# Greasy Pockets and Bare Backbone: Designing a Binder for ATP Synthase Subunit Delta

The target is ATP synthase subunit delta from a member of the Microgenomates group, possibly just one domain of it. In bacteria, this subunit helps tie the enzyme's catalytic head to its membrane-bound part.

Target sequence: MSVQSEDKVESIVVKIISSLNDQERILLLPRIIRKLQRYLEMYGNQGEIISAIPLEKEFIEKIEQSLEERLKEKVILNNKIDKKIIGGFIIKFRDIIIDQSLKRQLTEIKQKAYET

The site poses a mixed chemical problem. Target residues I53, L55, F59, I63, F89, L102 and L106 offer greasy surface that wants to be buried. Among them run loops, including G87 and G88, whose exposed backbone can hydrogen-bond with a partner. Charges sit around the edge: K62 and K83 are positive, E56 negative. A binder has to fill the greasy parts without leaving polar groups stranded.

The starting design is a 76-residue helical minibinder. Its helices 3 and 4 make most of the contacts, and helix 1 adds a few near L102 and L106.

Starting design: MSEEEKLKQIVKLLSKLSVDDIAKILNGMKDPMLAFFLMQMLIQYFEERGRKEEAEKMYEEFKKFQRKYGDKIILQ

This is the structural model for those sequences.
């Protein structure tokens, strides 16, 4: 990112903040941030794959290709490490969450026994 | 005992074997997703206990497993 791009980013952020009074900053700013995140998720081609241990690039690429075929859009997944999931992985891309973690698998087994 | 606790006991028992023997057992499992979980748990188990050489060997086996069984693990 160039120095000029960072200056533009900062200028836009200042404009957003300065358009709000103190009460609006407390009440509306969290909502504004959530809405901007939704736009980023809708127009961005980057998401996350969360795992306890780093995953191989080729493995992630196969997941990206599978999602690209289903969504007809470019998909780039950045591997984030979170040891709290213990095993497996979680994919977050736009408004999509695919949970292939150990915790989710065990919970789904219990719930499927009731839903049949 | 919870299913998570059962898996932790399995990891503790497997940790007493050589990494080569662990890899043979996990590659022979009918459920590649379960083997995928166990390999991640074993790497963390070795790391937490300062068993660096075993953690590194287990990570190399995890990389091989991903290449061999990746298609079976990927999204349905």

All the structures and binding outcomes here are computed; none has been measured.

## Round 1: F36->L and L75->I

Q: Would you say that F36->L on helix 3, together with L75->I on helix 4, is a gain or a loss for binding?

A: Seemingly a loss, by prediction, so the starting design remains the best design so far. F36 packs against the target's F59, G88 and F89, while L36 only grazes F59 and F89. I75 trades L67 and I91 for I63, F89 and I98. The smaller, non-aromatic side chain at 36 probably fills its spot less well, though the two swaps can't be separated.

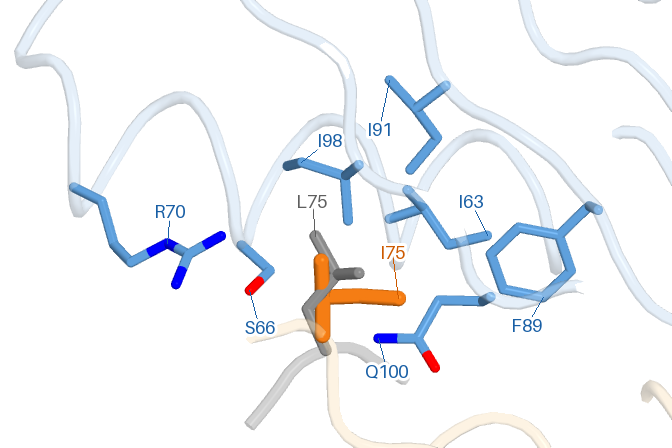
Close-up of L75->I, with the old side chain in gray, the new one in orange and target residues including I63, F89, I91 and I98 in blue. Here and below, any dashes link polar atoms that lie close in one sampled model; the text follows the consensus of the predictions, so the two can differ.

## Round 2: F36->W and I74->L

Q: Is the version with F36->W on helix 3 and I74->L on helix 4 a better binder than the best design so far?

A: No, it's predicted to be a much poorer one, and neither swap is kept. W36 still packs on the target's F59, G88 and F89, and L74 adds F59 to the K62 and I63 that I74 already touches. Elsewhere, however, the binder's Q66 loses its contacts with L55 and E56. Tryptophan's extra bulk may be hard to fit here, but I74->L could share the blame.

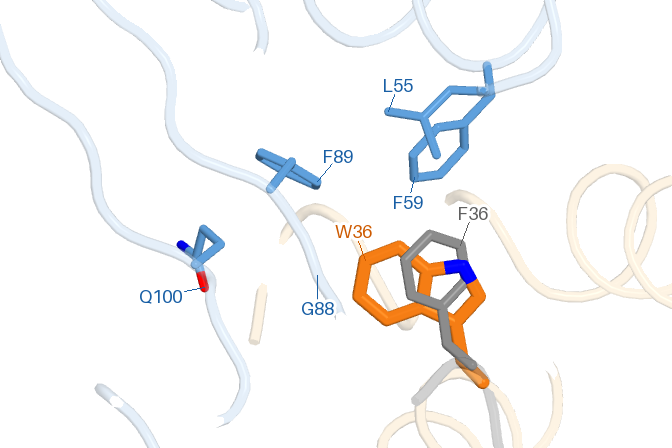
Close-up of F36->W near target residues L55, F59, G88, F89 and Q100.

## Round 3: I43->M and I74->W

Q: If I introduce I43->M on helix 3 and I74->W on helix 4, does binding go down?

A: Yes, it's predicted to drop, and the starting design stays in place. M43 packs on the target's I53 just as I43 does. At 74, isoleucine's contacts with K62 and I63 become tryptophan contacts with I63, S66 and F89. That is no obvious shortage of contact, so the list alone doesn't explain the drop.

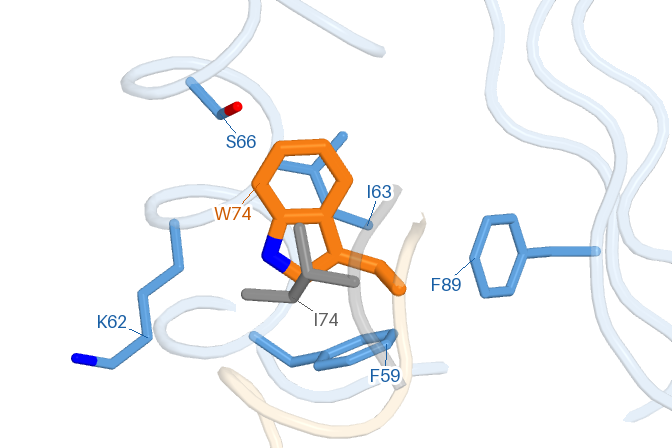
Close-up of I74->W near target residues F59, K62, I63, S66 and F89.

## Round 4: M33->A and I74->Y

Q: Does pairing M33->A on helix 3 with I74->Y on helix 4 compromise binding relative to the best design so far?

A: No, the prediction is that it matches it, and with no gain the starting design is kept. M33 packs on the target's Q100, and A33 is too short to keep any steady contact. Y74 gives up K62 and I63 for a faint touch on Q100. The binder's Y69 newly packs on F59, which may offset some of the loss.

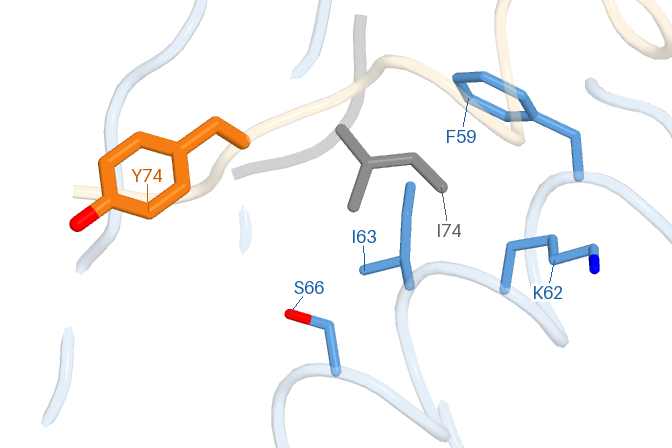
Close-up of I74->Y near target residues F59, K62, I63 and S66.

## Round 5: Q66->K and L75->V

Q: Could you say whether Q66->K and L75->V, both on helix 4, are favourable changes for binding the target?

A: Unfavourable, and by a wide margin in the prediction, so neither is carried forward. Q66 packs on the target's L55, E56 and F59, and its side chain hydrogen-bonds to the backbone of E56. L75 packs on L67 and I91. With the swaps, the model finds no reliable placement for the binder, so there are no new contacts to read. A charged lysine in place of Q66 probably suits the greasy L55 and F59 poorly.

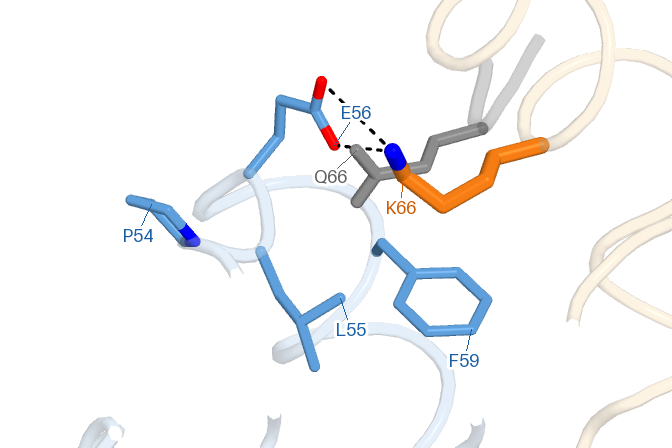
Close-up of Q66->K near target residues P54, L55, E56 and F59.

## Round 6: Q44->S and Y59->W

Q: Is the binder expected to gain affinity from Q44->S on helix 3 and Y59->W on helix 4?

A: No; a large decrease is expected, and the starting design stands. Q44 packs on the target's I53 and its side chain hydrogen-bonds to the backbone of I86. S44 only brushes I53 and K83. W59 packs on I53 and P54 but loses tyrosine's hydrogen bond to E56, and the binder's E47 loses its salt bridge with K83. Serine is probably too short to do glutamine's job, though Y59->W may also contribute.

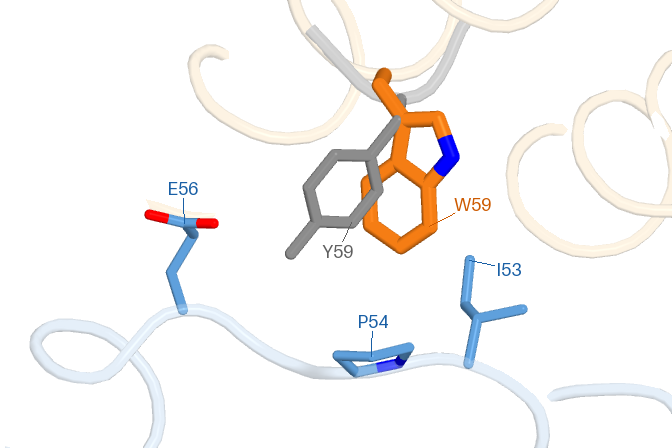
Close-up of Y59->W near target residues I53, P54 and E56.

## Round 7: Q44->E, F62->D, R67->Y and L75->A

Q: Would you call Q44->E on helix 3, with F62->D, R67->Y and L75->A on helix 4, a gain or a loss?

A: Seemingly a heavy loss, as modelled, and all four swaps are dropped. Q44 works as in the last round, F62 packs on the target's I53 and L55, L75 packs on L67 and I91, and R67 makes only light contact with E56 and K62. No dependable pose emerges afterwards. A charged aspartate is an unlikely replacement for F62 against two greasy residues, but the four effects are tangled.

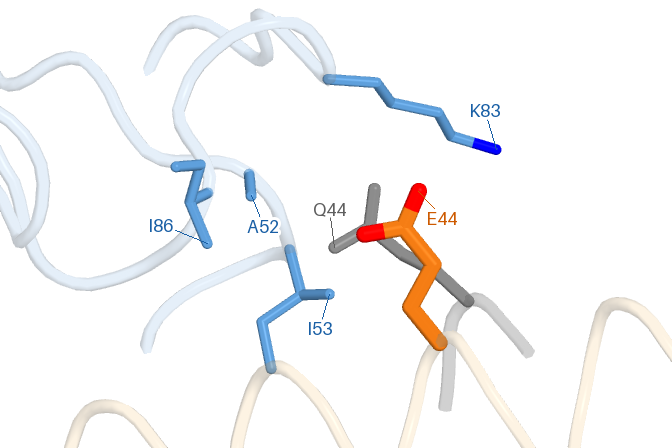
Close-up of Q44->E near target residues A52, I53, K83 and I86.

## Round 8: L7->M and F37->I

Q: With L7->M on helix 1 and F37->I on helix 3, is this a better binder than the best design so far?

A: Yes, it's predicted to be the better binder, and both swaps are carried forward. M7 keeps the target's L102 and adds L106. I37 holds on to G87, L102 and Q105 but gives up G88 and S101. Nearby, the binder's M33 gains F89 and Q105, and its Q40 gains G88. The smaller side chain at 37 may let its neighbours settle closer, though L7->M could account for some of the gain.

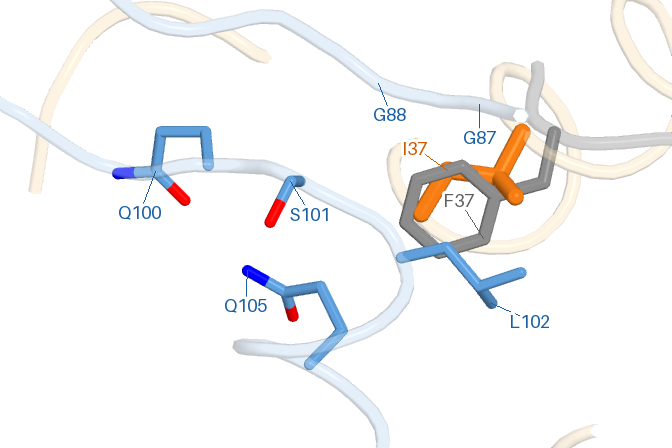
Close-up of F37->I near target residues G87, G88, Q100, S101, L102 and Q105.

## Round 9: I37->L and I43->E

Q: If I37->L and I43->E go into helix 3 of the new best design, does binding go down?

A: Yes, it's predicted to fall, so I37 and I43 stay. L37 packs on the same target residues as I37: G87, L102 and Q105. E43 still sits against I53, where a negative charge replaces a greasy side chain, a likely mismatch. M33 also loses F89. The round doesn't show which swap costs more.

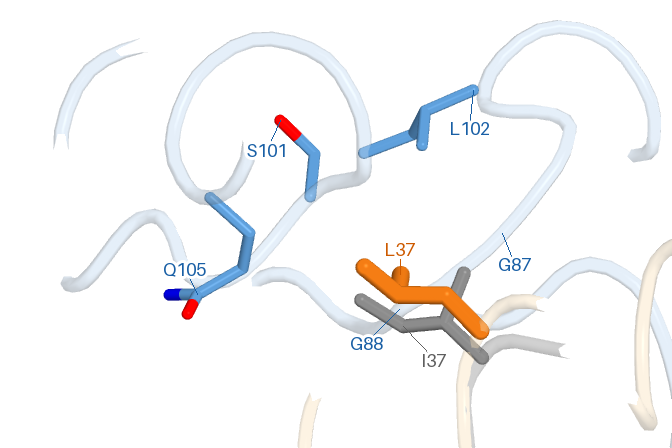
Close-up of I37->L near target residues G87, G88, S101, L102 and Q105.

## Round 10: Q40->H and D71->S

Q: Does combining Q40->H on helix 3 with D71->S on helix 4 compromise binding relative to the best design so far?

A: Yes, severely, according to the prediction, and neither swap is kept. Q40 packs on the target's I53, G87 and G88 while its side chain hydrogen-bonds to the backbone of G88. D71 forms a salt bridge with K62. The changed binder has no trustworthy pose. Serine carries no charge to pair with K62, and histidine may not replace glutamine's contacts, but the two can't be told apart.

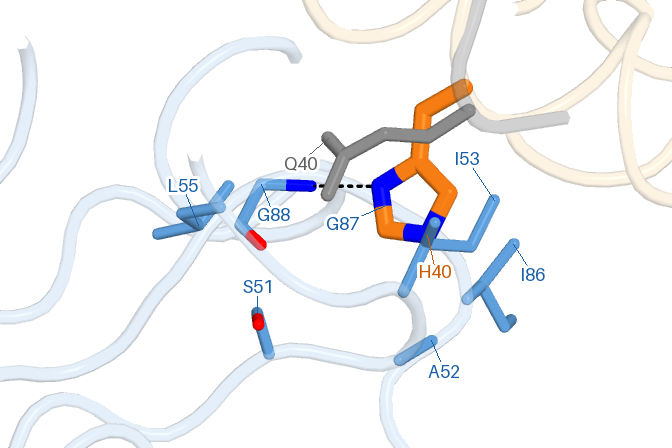
Close-up of Q40->H near target residues S51, A52, I53, L55, I86, G87 and G88.

## Round 11: L34->M and G70->A

Q: Are L34->M on helix 3 and G70->A on helix 4 favourable changes for binding the target?

A: Yes, favourable in the prediction, and both join the best design so far. L34 has no steady target contact, while M34 lightly touches Q105 and I109. G70 merely grazes F59, whereas A70 packs on F59 and K62. Alanine's added methyl group plausibly covers a little more surface, though M34 may help as well.

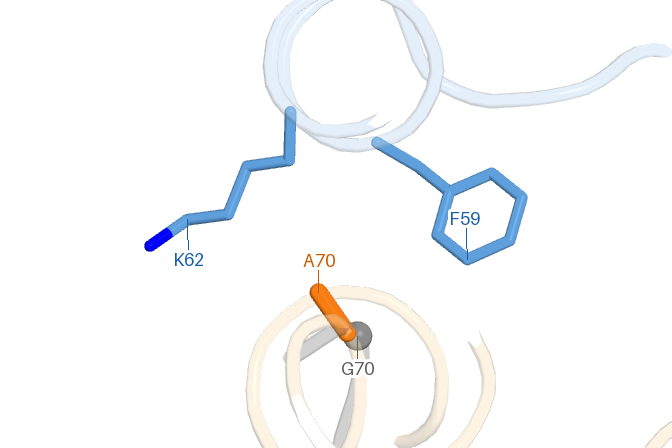
Close-up of G70->A near target residues F59 and K62.

## Round 12: E47->D and R67->K

Q: Is affinity expected to increase with E47->D on helix 3 and R67->K on helix 4?

A: No; no change is expected, and the best design so far keeps E47 and R67. Both swaps preserve charge but shorten the side chain. E47 loses its salt bridge with the target's K83, and R67 loses one with the target's E56. The level result suggests that these edge contacts add little here.

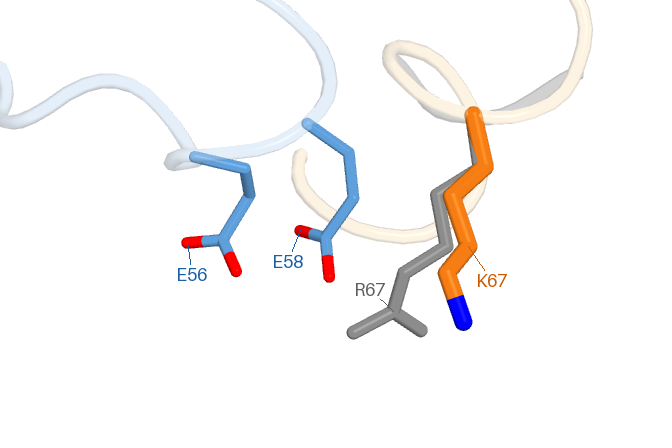
Close-up of R67->K near target residues E56 and E58.

## Round 13: E4->I, K8->H, Y59->F and Q76->S

Q: Would you count E4->I and K8->H on helix 1, Y59->F on helix 4 and Q76->S in the end loop as a gain or a loss?

A: Seemingly a gain, by prediction, and all four are carried forward. I4 brushes the target's I86 and L106, as E4 does, and H8 newly touches I86. F59 still packs on I53. S76 keeps only a light touch on Q100, losing a hydrogen bond made by Q76's backbone. In the design being changed, Y59 no longer bonds to E56, so dropping its hydroxyl costs no listed contact. Which swap brings the gain is unclear.

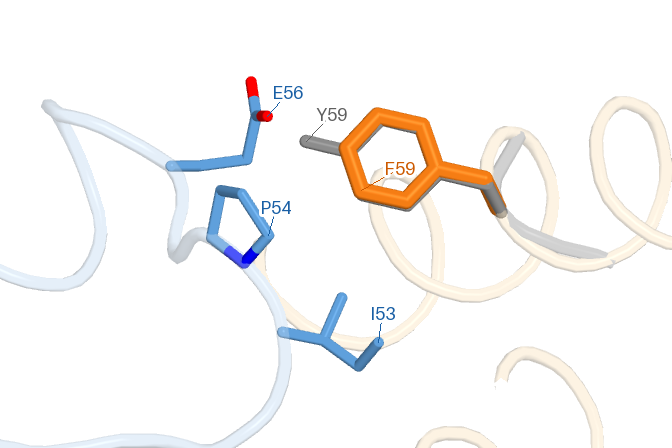
Close-up of Y59->F near target residues I53, P54 and E56.

## Round 14: K63->G and Q66->A

Q: Is the version with K63->G and Q66->A on helix 4 a better binder than the best design so far?

A: No, it's predicted to be a poorer one, and K63 and Q66 remain. K63 packs on the target's E56, but G63 hardly reaches it. A66 keeps F59 while losing L55, E56 and the side-chain hydrogen bond to E56's backbone. Salt bridges from E47 to K83 and from D71 to K62 vanish too. Alanine is probably too small, and nonpolar besides, to stand in for Q66.

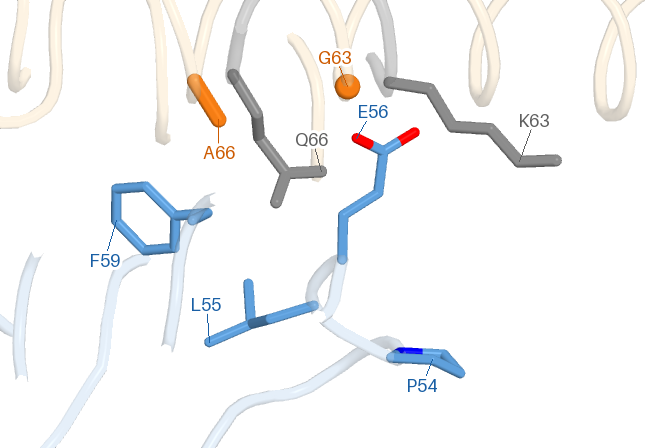
Close-up of K63->G and Q66->A near target residues P54, L55, E56 and F59.

## Round 15: R49->Q and K52->T

Q: If I introduce R49->Q on helix 3 and K52->T on helix 4, does binding go down?

A: No, it's predicted to hold steady, and without a gain the swaps aren't adopted. Neither position has a steady target contact before or after. Both lose a positive charge, which seems to matter little this far from the target.

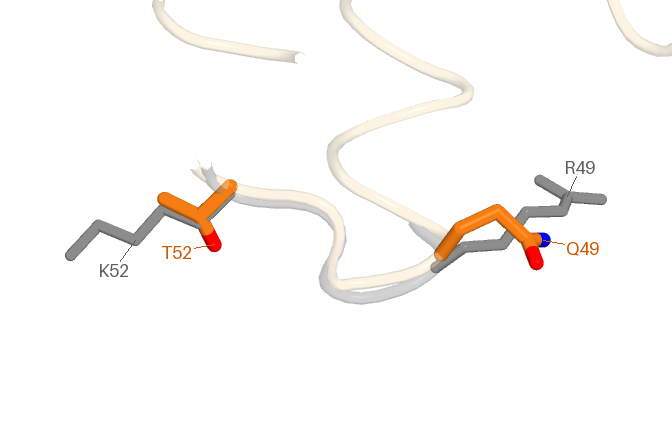
Close-up of R49->Q and K52->T, with no target residue close enough to be drawn.

## Round 16: E56->K and Y69->H

Q: Do E56->K and Y69->H, both on the binder's helix 4, compromise binding relative to the best design so far?

A: No, the modelled binding matches it, and the existing residues are kept. This E56 is the binder's own, not the target's. Neither position touches the target steadily in either version. D71 does lose its salt bridge with the target's K62, yet the prediction barely moves, so that pairing may not be critical on its own.

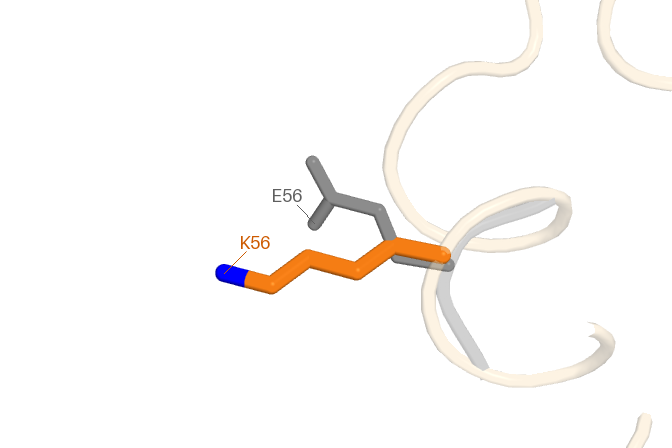
Close-up of the binder's E56->K, with no target residue close enough to be drawn.

## Round 17: Q40->P and Q66->A

Q: Could you say whether Q40->P on helix 3 and Q66->A on helix 4 are favourable for binding?

A: Unfavourable, strongly so in the prediction, and both glutamines stay. Q40 and Q66 each pack on the target and hydrogen-bond to its backbone, at G88 and E56 respectively. The model can't place the altered binder with confidence. Proline tends to disrupt helices, which is a likely problem in helix 3, but Q66->A is part of the package too.

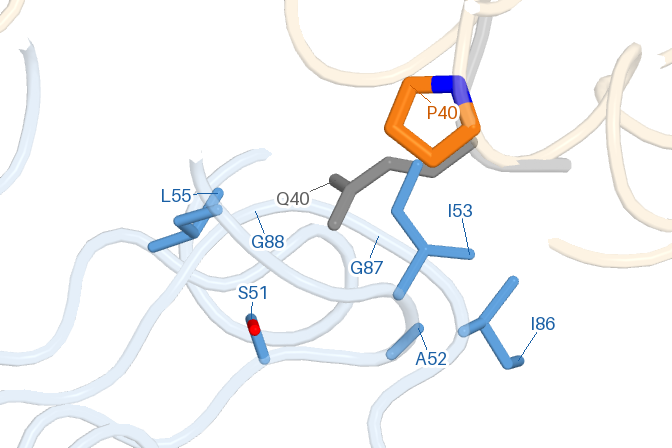
Close-up of Q40->P near target residues S51, A52, I53, L55, I86, G87 and G88.

## Round 18: M41->P, E47->K, F62->M and I74->V

Q: Is an affinity increase expected from M41->P and E47->K on helix 3 with F62->M and I74->V on helix 4?

A: No; a large decrease is expected, and none of the four is adopted. M41 packs on the target's I86 and L102, E47 pairs with K83, F62 packs on I53 and L55, and I74 packs on K62 and I63. No convincing pose survives the swaps. Another helix-breaking proline is a likely contributor, and E47->K sets a positive charge facing K83, but the shares can't be assigned.

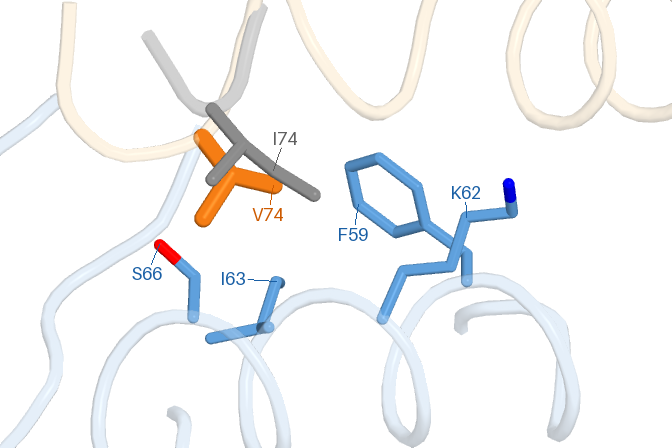
Close-up of I74->V near target residues F59, K62, I63 and S66.

## Round 19: M34->L and Q40->M

Q: Would M34->L and Q40->M, both on helix 3, be a gain or a loss?

A: Seemingly a loss, by prediction, so M34 and Q40 are retained. L34 gives up the light touches that M34 makes on the target's L102, Q105, L106 and I109. M40 packs on I53, G87 and G88 and adds A52, but it can't replace glutamine's side-chain hydrogen bond to G88's backbone. That missing bond may outweigh the extra packing, with M34->L as a possible accomplice.

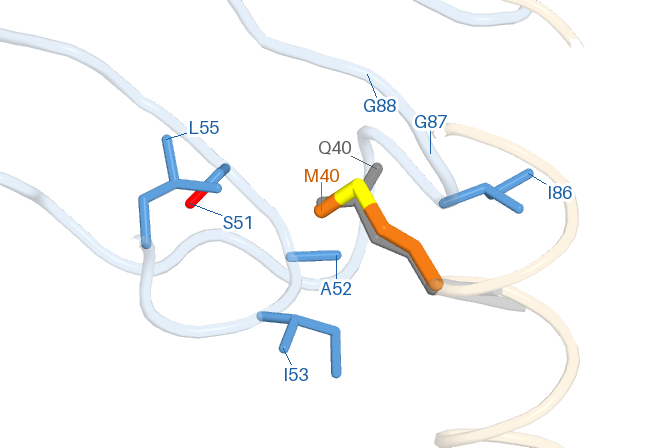
Close-up of Q40->M near target residues S51, A52, I53, L55, I86, G87 and G88.

## The design that comes out on top

The overall best is the design from round 13, carrying L7->M, F37->I, L34->M, G70->A, E4->I, K8->H, Y59->F and Q76->S. It is predicted to bind far better than the starting design, with a confidently modelled interface.

Final design: MSEIEKMHQIVKLLSKLSVDDIAKILNGMKDPMMAFILMQMLIQYFEERGRKEEAEKMFEEFKKFQRKYADKIILS

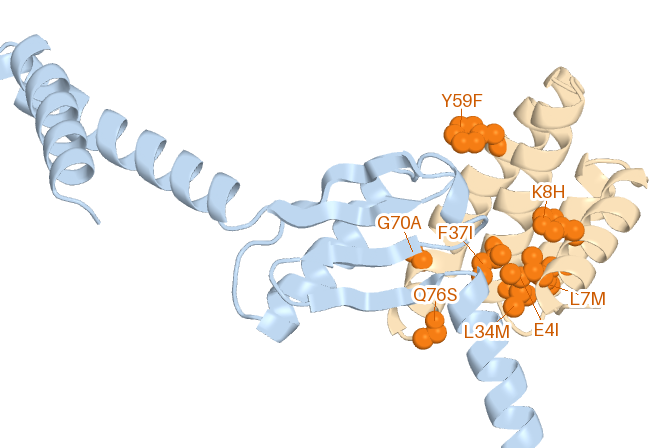
The whole final complex, with the target in pale blue, the binder in pale orange and the side chains that differ from the start as orange spheres.

## What this target wants from a binder

The predictions favor a greasy core on helices 3 and 4. Position 36 suits phenylalanine: the versions with leucine and tryptophan both fall short, though each has a partner swap. Isoleucine looks good at 37, near G87, L102 and Q105. Keeping isoleucine at 43 against I53, and phenylalanine at 62 against I53 and L55, also seems wise. At 59, phenylalanine belongs to a winning set and tryptophan to a losing one. No replacement tried at 74 or 75 improves the prediction, but none is tested alone.

Three glutamines deserve particular care. Q40, Q44 and Q66 combine packing with side-chain hydrogen bonds to the target's backbone at G88, I86 and E56. Every round that replaces one of them is predicted to lose, whether the newcomer is small, charged or greasy. Partner swaps muddy each case, but the pattern favors a side chain that can pack and hydrogen-bond at once.

Small additions at the margins can accompany gains: methionine at 7 and 34, and alanine at 70 beside F59 and K62. Edge charges look more forgiving. E47 and D71 suit the lysines they face, yet some versions that lose one of these salt bridges hold level.

What to avoid, as far as the predictions go, is proline within helix 3, charge set against the greasy I53 and L55, and trading a backbone-bonding glutamine for packing alone. Swaps far from the target, as at 49 and 52, seem to change little.